The target is a tautomerase cis-CaaD-like domain-containing protein from leotiomyceta.

Target sequence: MPLWLIFHPDGTFEDDASKAAFSADITKYYTRIGLPAFYVVVNFIKMSENTVWVGGEKPKKPFIRITIDHIAVNLPNDDKIYRKAADGLDAVMKPHIDDKGYRSEFHVNETERRLWKIDGLHAPPFGSEEEKTWARDNRASPWEKSSL

Starting nanobody, numbered sequentially along its chain: EVQLVESGGGLVQPGGSLTLSCAASGFTIDGRLMAWYRQAPGKKRELVAGIVEEFFTNYMDSVKGRFTISRDNAKNSVYLQMNSLRAEDTAVYYCATADPTEEEPKRGYVDFNLWGQGTLVTVSS

Folding the sequences together gives this model.
Amino acid sequence: MPLWLIFHPDGTFEDDASKAAFSADITKYYTRIGLPAFYVVVNFIKMSENTVWVGGEKPKKPFIRITIDHIAVNLPNDDKIYRKAADGLDAVMKPHIDDKGYRSEFHVNETERRLWKIDGLHAPPFGSEEEKTWARDNRASPWEKSSL
Amino acid sequence: EVQLVESGGGLVQPGGSLTLSCAASGFTIDGRLMAWYRQAPGKKRELVAGIVEEFFTNYMDSVKGRFTISRDNAKNSVYLQMNSLRAEDTAVYYCATADPTEEEPKRGYVDFNLWGQGTLVTVSS
């Protein structure tokens, strides 16, 4: 939580510098709201030749497909909130996708927090003192309800 | 120069409602993590609710479904709507954030070191 699966074709995100830059911007988006940095997991998944098809055709420009899982917090069921959240994620992507001339599509899955563990521990509530400790130390550690 | 000022506390009967306000001055709350804490007599201060943007919110378990945190960036203010109040909600309520003159949080660690003076909420029959 958050988990980003970045499906990208050959010729995009080939070097560590481009991956690091994108991963850093993604991480910053979440750490500014107080989520521990180590919650943010980014997988760059390189797609083999001829494995990306959009509308039944091969894309003419590099096409980046991103799936995002948000586990720790669910948004209220509100159109304005959803649009604002999607716009914020889009802004994180822009320097790494649109500005590179790539096309993209993303969506967010919100998933059940109680079905989530890190290093064998349940995470503390968002914004709790225990979560501040996890953020400070950049790792999971035992707390009162971490094994319940 | 920077400060937070809480208002809206008072005496209310169980089951009643109250809205707390927190006005910020000397800095903008836009993009900042803002929180409400409370402290009952003889107890440690505890996080009640937090908000970043309009949509990343959290609540302590005992207030979920009863309390709502919100923000109005145009008024530079944060609110706590408290419904279905109970005697155990009696406390001094504080608005808090990270000092705006400090660096951005590293690795998501947010040290709440700017606090208001508090507003008293008493829930009594």
């Amino acid at each position: 939580m958050p988990l980003w699966l970045i499906f990208h074709p050959d010729g995009t995100f080939e070097d560590d510098a481009s991956k690091a830059a994108f991963s850093a911007d993604i991480t910053k988006y979440y750490t500014r709201i107080g989520l521990p940095a180590f919650y943010v997991v980014v997988n760059f998944i390189k797609m083999s030749e001829n494995t990306v098809w959009v509308g039944g055709e091969k894309p003419k420009k590099p096409f980046i497909r991103i799936t995002i899982d948000h586990i720790a917090v669910n948004l209220p069921n509100d159109d304005k909130i959803y649009r604002k959240a999607a716009d914020g994620l889009d802004a994180v992507m822009k320097p790494h996708i649109d500005d590179k001339g790539y096309r993209s599509e993303f969506h967010v899955n919100e998933t059940e927090r109680r079905l989530w563990k890190i290093d064998g521990l349940h995470a503390p509530p968002f914004g709790s003192e225990e979560e501040k400790t996890w953020a400070r130390d950049n790792r999971a550690s035992p707390w009162e309800k971490s094994s319940l | 120069e920077v400060q937070l000022v809480e208002s809206g506390g008072g005496l209310v009967q169980p089951g009643g409602s109250l809205t707390l306000s927190c006005a910020a001055s000397g800095f903008t709350i836009d993009g900042r993590l803002m929180a409400w804490y409370r402290q009952a007599p003889g107890k440690k201060r505890e996080l009640v609710a937090g908000i970043v943007e309009e949509f990343f919110t959290n609540y302590m378990d005992s207030v979920k479904g009863r309390f709502t945190i919100s923000r109005d960036n145009a008024k530079n203010s944060v609110y706590l709507q408290m419904n279905s109040l109970r005697a155990e909600d009696t406390a001094v309520y504080y608005c808090a954030t990270a000092d705006p003159t400090e660096e951005e949080p590293k690795r998501g660690y947010v040290d709440f070191n700017l606090w208001g003076q508090g507003t008293l909420v008493t829930v009594s029959s």

All structures and binding outcomes here are computed predictions, not measurements.

## Trial 1: Positions 55 and 108

The nanobody received two swaps, phenylalanine 55 to valine in CDR2 and glycine 108 to isoleucine in CDR3. Phe55 had rested against the target's Leu75 and Ile81, while Gly108 had grazed its Thr31, Gly34, Leu35 and Ala135.

Predicted binding was reduced, and the starting design was kept. The variant could not be placed reliably on the target. Lost aromatic packing or crowding at 108 could have been responsible.

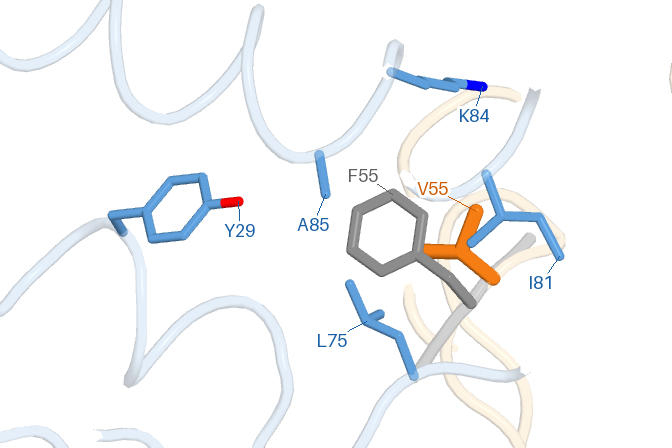
Phenylalanine 55 to valine, with the old side chain in gray, the new one in orange and target residues, including Leu75 and Ile81, in blue. Throughout, dashed lines are the polar contacts of just the one model drawn; only those that persist from model to model count as bonds in the text.

## Trial 2: Position 55

Swapping phenylalanine 55 to tyrosine added a hydroxyl to the ring that lay against the target's Leu75 and Ile81.

The swap was predicted to be tolerated, but was not carried forward. Tyr55 held both contacts and also reached target Pro76, suggesting that the two rings did much the same job.

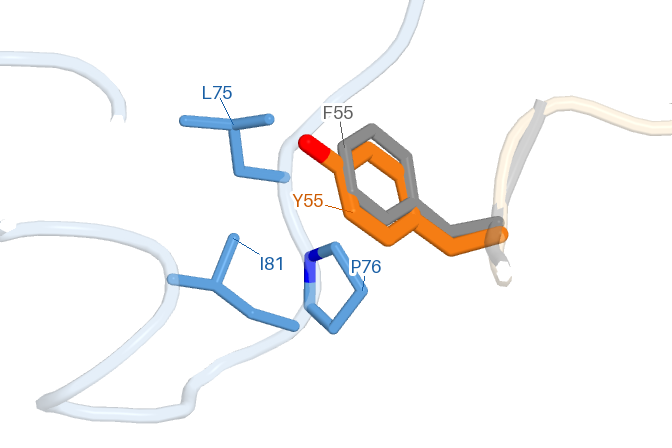
Phenylalanine 55 to tyrosine beside target Leu75, Pro76 and Ile81, with the old binder overlaid on the new pose.

## Trial 3: Position 108

Changing glycine 108 to leucine put a sizeable side chain where the binder had only brushed the target's Thr31, Gly34, Leu35 and Ala135.

Predicted binding was essentially unchanged, so the starting design stayed. Leu108 leaned on target Arg136, and binder Glu104 gained a salt bridge to target Lys28. However, binder Arg107 lost its backbone hydrogen bond to target Ala37, so gains and losses may have cancelled.

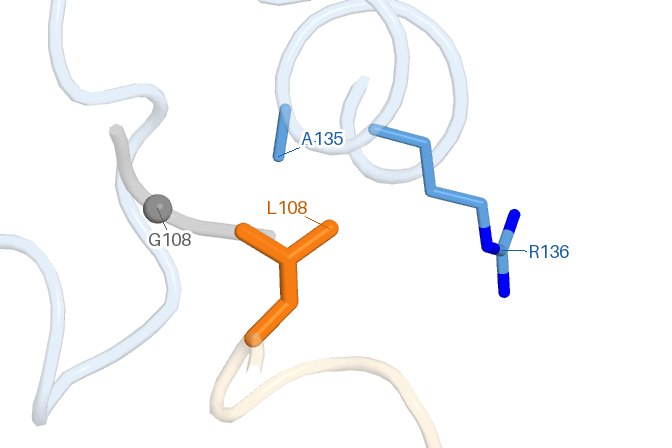
Glycine 108 to leucine near target Ala135 and Arg136, with the old binder overlaid on the new pose.

## Trial 4: Position 58

In CDR2, the swap was asparagine 58 to arginine. Asn58 had sat against the target's Phe126 and hydrogen-bonded to its backbone.

This was predicted to strengthen binding, and the variant became the best design so far. Arg58 gave up the hydrogen bond but touched the target's Ile33, Leu35 and Phe126 and formed a salt bridge with its Glu131. Binder Leu47 also met Phe126. Arginine probably suited the site because its long stem could cross a hydrophobic patch while its charged tip reached an acid.

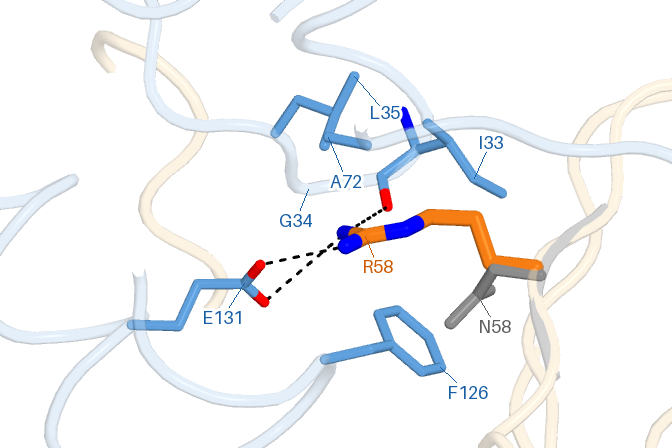
Asparagine 58 to arginine among target Ile33, Leu35, Phe126 and Glu131, with the old binder overlaid on the new pose.

## Trial 5: Position 105

Swapping proline 105 to leucine altered a CDR3 residue that had only skimmed the target's Thr31.

Predicted binding was greatly improved, and Leu105 was carried forward alongside Arg58. It settled against target Lys28 and Arg32, and its backbone hydrogen-bonded to Thr31. Elsewhere, binder Arg107 gained a hydrogen bond to the backbone of target Arg136, and binder Asp111 a salt bridge to target Lys132. Replacing proline frees a backbone NH and relaxes a constraint, which may have let the whole loop fit better.

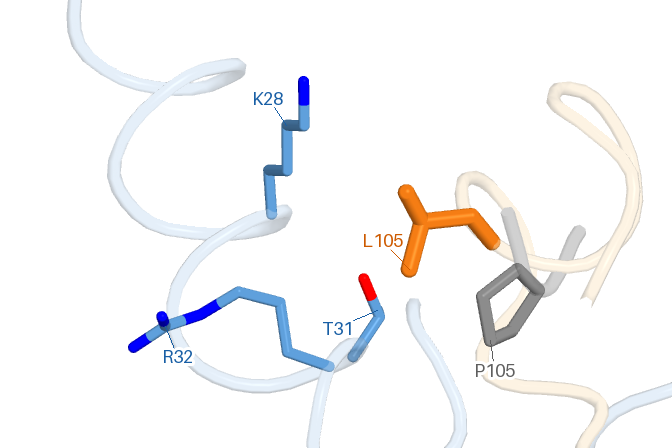
Proline 105 to leucine beside target Lys28, Thr31 and Arg32.

## Trial 6: Position 107

This trial changed arginine 107 to tyrosine. Arg107 had hydrogen-bonded to the backbones of target Ala37 and Arg136 and lain against Asn138.

Predicted binding stayed about level, and arginine remained. Tyr107 lost the Arg136 bond but preserved the other two contacts. The Ala37 bond joined backbone to backbone, which likely made it insensitive to this side-chain change.

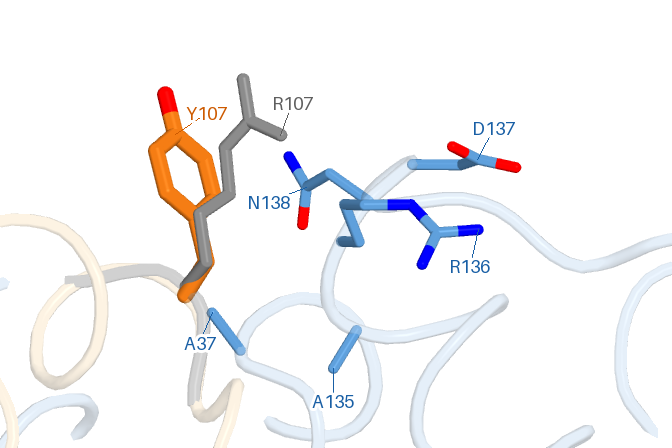
Arginine 107 to tyrosine near target Ala37, Arg136 and Asn138.

## Trial 7: Positions 55 and 100

Two swaps came together, phenylalanine 55 to tyrosine and proline 100 to arginine. In the best design so far, Phe55 lay along the target's Lys84, Ala85 and Gly88, while Pro100 in CDR3 had no consistent partner.

The pair came out ahead in the prediction, and both were kept. Tyr55 hydrogen-bonded to target Tyr29 and nestled against Ile81, Lys84 and Ala85. Arg100 rested on target Arg32 and hydrogen-bonded to the backbones of Thr31 and Arg32. The added bonds plausibly helped. Trial 2 hinted that Tyr55 alone did little, but its surroundings differed there, so neither swap could claim the credit.

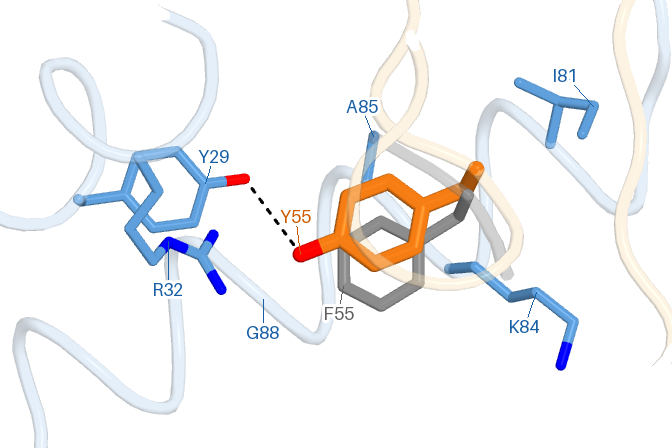
Phenylalanine 55 to tyrosine among target Tyr29, Ile81, Lys84 and Ala85.

## Trial 8: Positions 55 and 111

This variant combined tyrosine 55 to isoleucine with aspartate 111 to isoleucine. Tyr55 had linked target Tyr29 with the helix bearing Ile81, and Asp111 had paired with target Lys132.

The combination was predicted to be severely damaging and was dropped. Ile55 still touched the helix but made no hydrogen bond, and Ile111 had no lasting target contact. Binder Leu33, Val52 and Phe56 also lost some packing. Removing two polar links probably hurt, though the share of each swap was unclear.

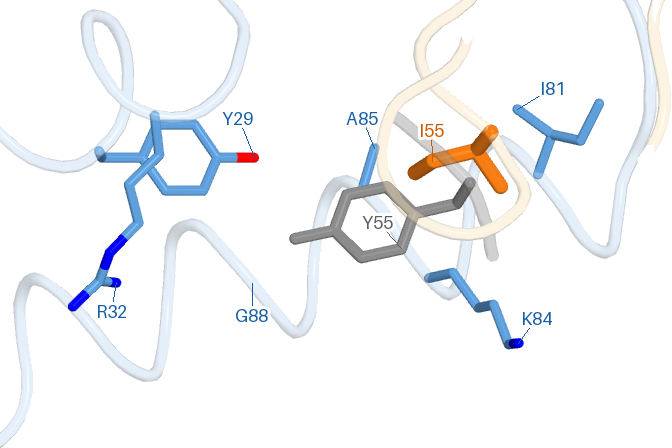
Tyrosine 55 to isoleucine near target Tyr29, Ile81, Lys84 and Ala85.

## Trial 9: Position 108

The swap was glycine 108 to valine, at a spot in light contact with the target's Thr31, Gly34, Leu35, Pro36 and Ala135.

Predicted binding was sharply reduced, so glycine stayed. No dependable bound arrangement emerged, leaving no contacts to interpret. Valine, like the isoleucine in trial 1, branches right beside the backbone. That shape may have mattered more than size, since leucine was tolerated, albeit in the starting design.

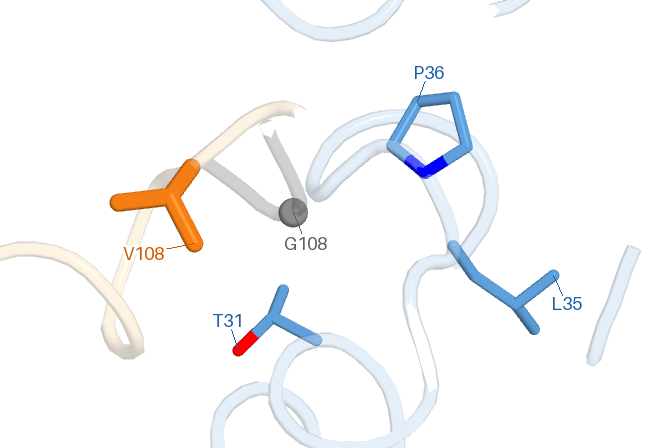
Glycine 108 to valine beside target Thr31, Leu35 and Pro36.

## Trial 10: Position 33

In the binder's CDR1, changing leucine 33 to threonine replaced a side chain that had pressed against the target's Ile33.

This was predicted to weaken binding substantially, and leucine was retained. Thr33 hydrogen-bonded to the backbone of target Arg32 but lost the Ile33 contact, and binder Arg58 lost touch with target Val73. A new polar bond apparently could not make up for the missing hydrophobic packing.

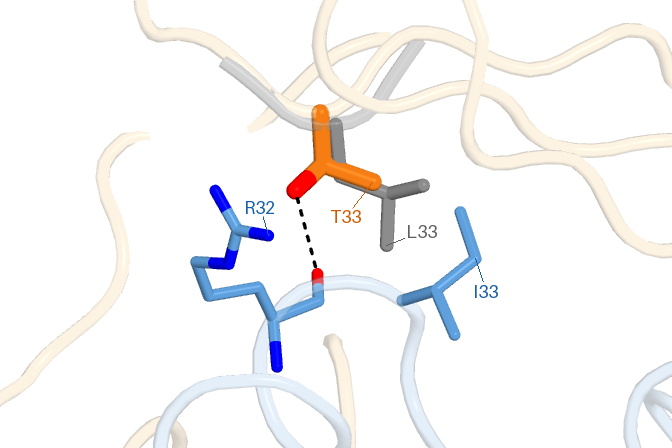
Binder leucine 33 to threonine beside target Arg32 and Ile33.

## Trial 11: Positions 55 and 109

Here tyrosine 55 to isoleucine was paired with tyrosine 109 to serine. Tyr55 had contacted the target's Tyr29, Ile81, Lys84 and Ala85, and Tyr109 had lain against its Lys132 and Arg136.

The variant came out far behind in the prediction and was set aside. Ile55 again lacked the Tyr29 bond, while Ser109 scarcely reached target Ala135 and Arg136. Binder Val52 and Phe56 lost the same contacts as in trial 8, hinting that Ile55 disturbed CDR2, but the loss of either ring could have driven the result.

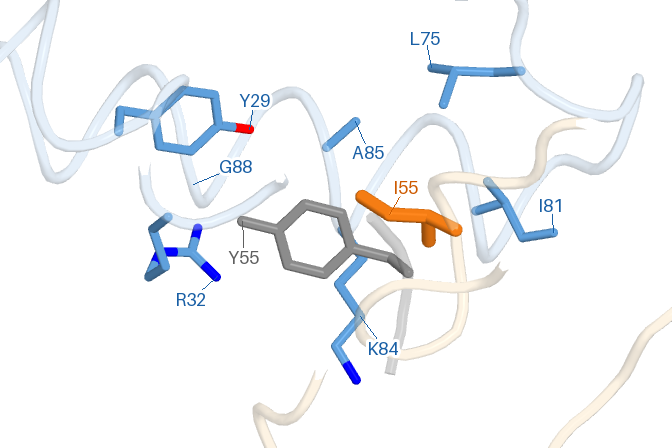
Tyrosine 55 to isoleucine among target Tyr29, Leu75, Ile81 and Lys84.

## Trial 12: Position 107

Swapping arginine 107 to lysine conserved the positive charge next to the target's Ala37, Arg136 and Asn138.

The swap was predicted to be tolerated, with no clear gain, so Arg107 stayed. Lys107 maintained both hydrogen bonds and leaned on target Arg136 in place of Asn138, seemingly an even trade.

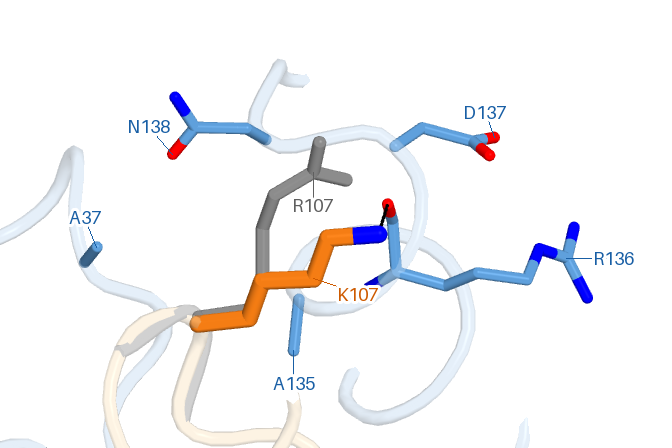
Arginine 107 to lysine near target Ala37, Arg136 and Asn138.

## Trial 13: Position 110

Changing valine 110 to isoleucine added one carbon to a CDR3 residue in glancing contact with the target's Gly34 and Lys132.

Predicted binding was about the same, and the swap was not adopted. Ile110 sat more firmly on target Gly34, but the added surface was probably too small to matter.

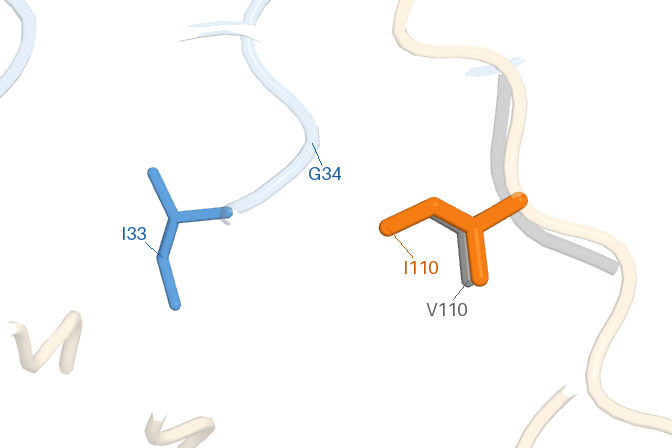
Valine 110 to isoleucine beside target Ile33 and Gly34.

## Trial 14: Position 106

This trial swapped lysine 106 to arginine, where the binder had lightly touched the target's Thr27, Thr31 and Ala37.

Predicted binding was effectively unchanged, and lysine remained. Arg106 made the same faint contacts, suggesting that neither side chain contributed much.

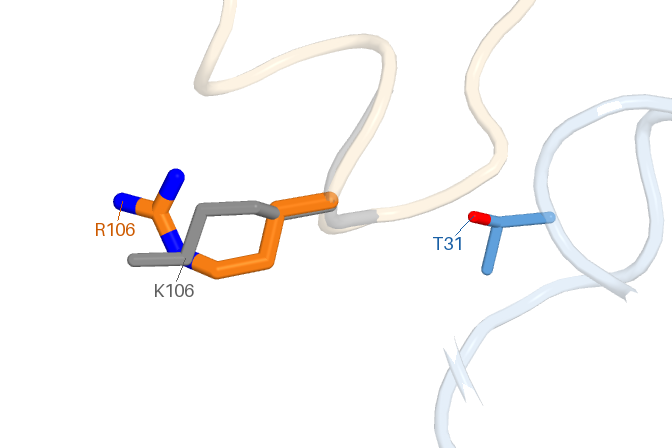
Lysine 106 to arginine near target Thr31.

## Trial 15: Positions 50 and 107

The swaps were glycine 50 to isoleucine in CDR2 and arginine 107 to tryptophan. Gly50 had just reached the target's Ile33 and Phe126, while Arg107 had engaged its Ala37, Arg136 and Asn138.

The pair came out level in the prediction, and neither was kept. Ile50 filled space against target Ile33 and Phe126, and Trp107 held on to Ala37 and Asn138. The Arg136 bond disappeared, as did binder Arg58's contact with target Val73, perhaps offsetting the new packing.

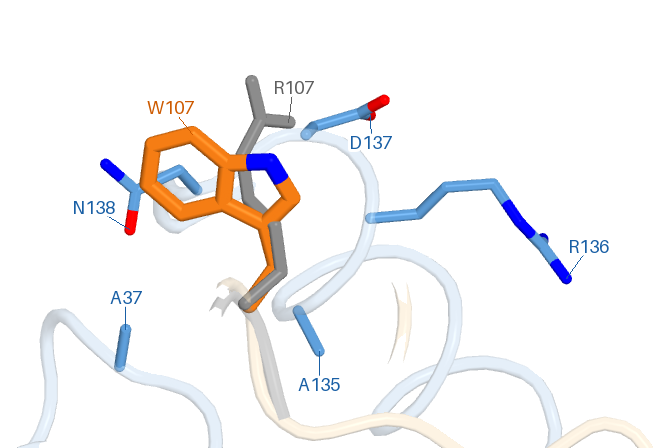
Arginine 107 to tryptophan near target Ala37, Arg136 and Asn138.

## What the predictions favor

The best design overall came from trial 7. It carried Tyr55, Arg58, Arg100 and Leu105, its interface was modelled with confidence, and its predicted binding was far better than that of the start.

Final sequence: EVQLVESGGGLVQPGGSLTLSCAASGFTIDGRLMAWYRQAPGKKRELVAGIVEEYFTRYMDSVKGRFTISRDNAKNSVYLQMNSLRAEDTAVYYCATADRTEEELKRGYVDFNLWGQGTLVTVSS

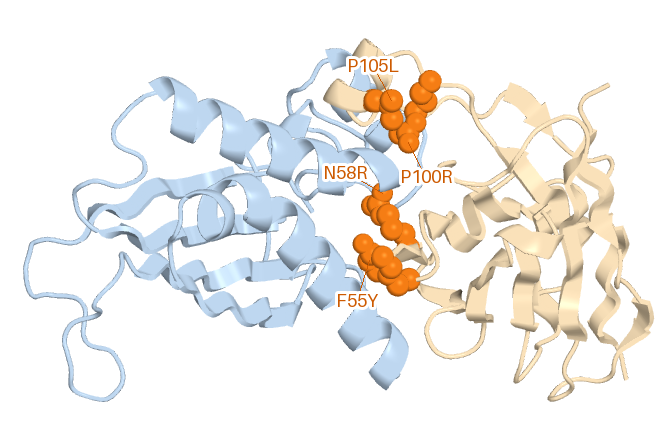
The whole final complex, with the target in pale blue, the binder in pale orange and the side chains that differ from the start as orange spheres.

The predictions favor hydrophobic cover for the target's Ile33, supplied by binder Leu33, Val52 and Phe56 and the stem of Arg58. Position 58 benefits from a long, positive side chain that also reaches target Glu131. In CDR3, leucine is preferred to proline at 105, where the backbone can bond to target Thr31.

Other preferences rest on paired swaps and are less certain. They point to Tyr55 for hydrogen bonding to target Tyr29, Arg100 for the backbone of target Thr31 and Arg32, a ring at 109 against target Lys132 and Arg136, and an acid at 111 facing Lys132. Binder positions 106 and 110 accept conservative swaps, and 107 accepts basic or aromatic side chains that preserve its backbone bond to target Ala37.

The predictions argue against a small polar residue at binder position 33, a side chain branched beside the backbone at 108, and combinations that remove the ring at 55 along with either the ring at 109 or the charge at 111.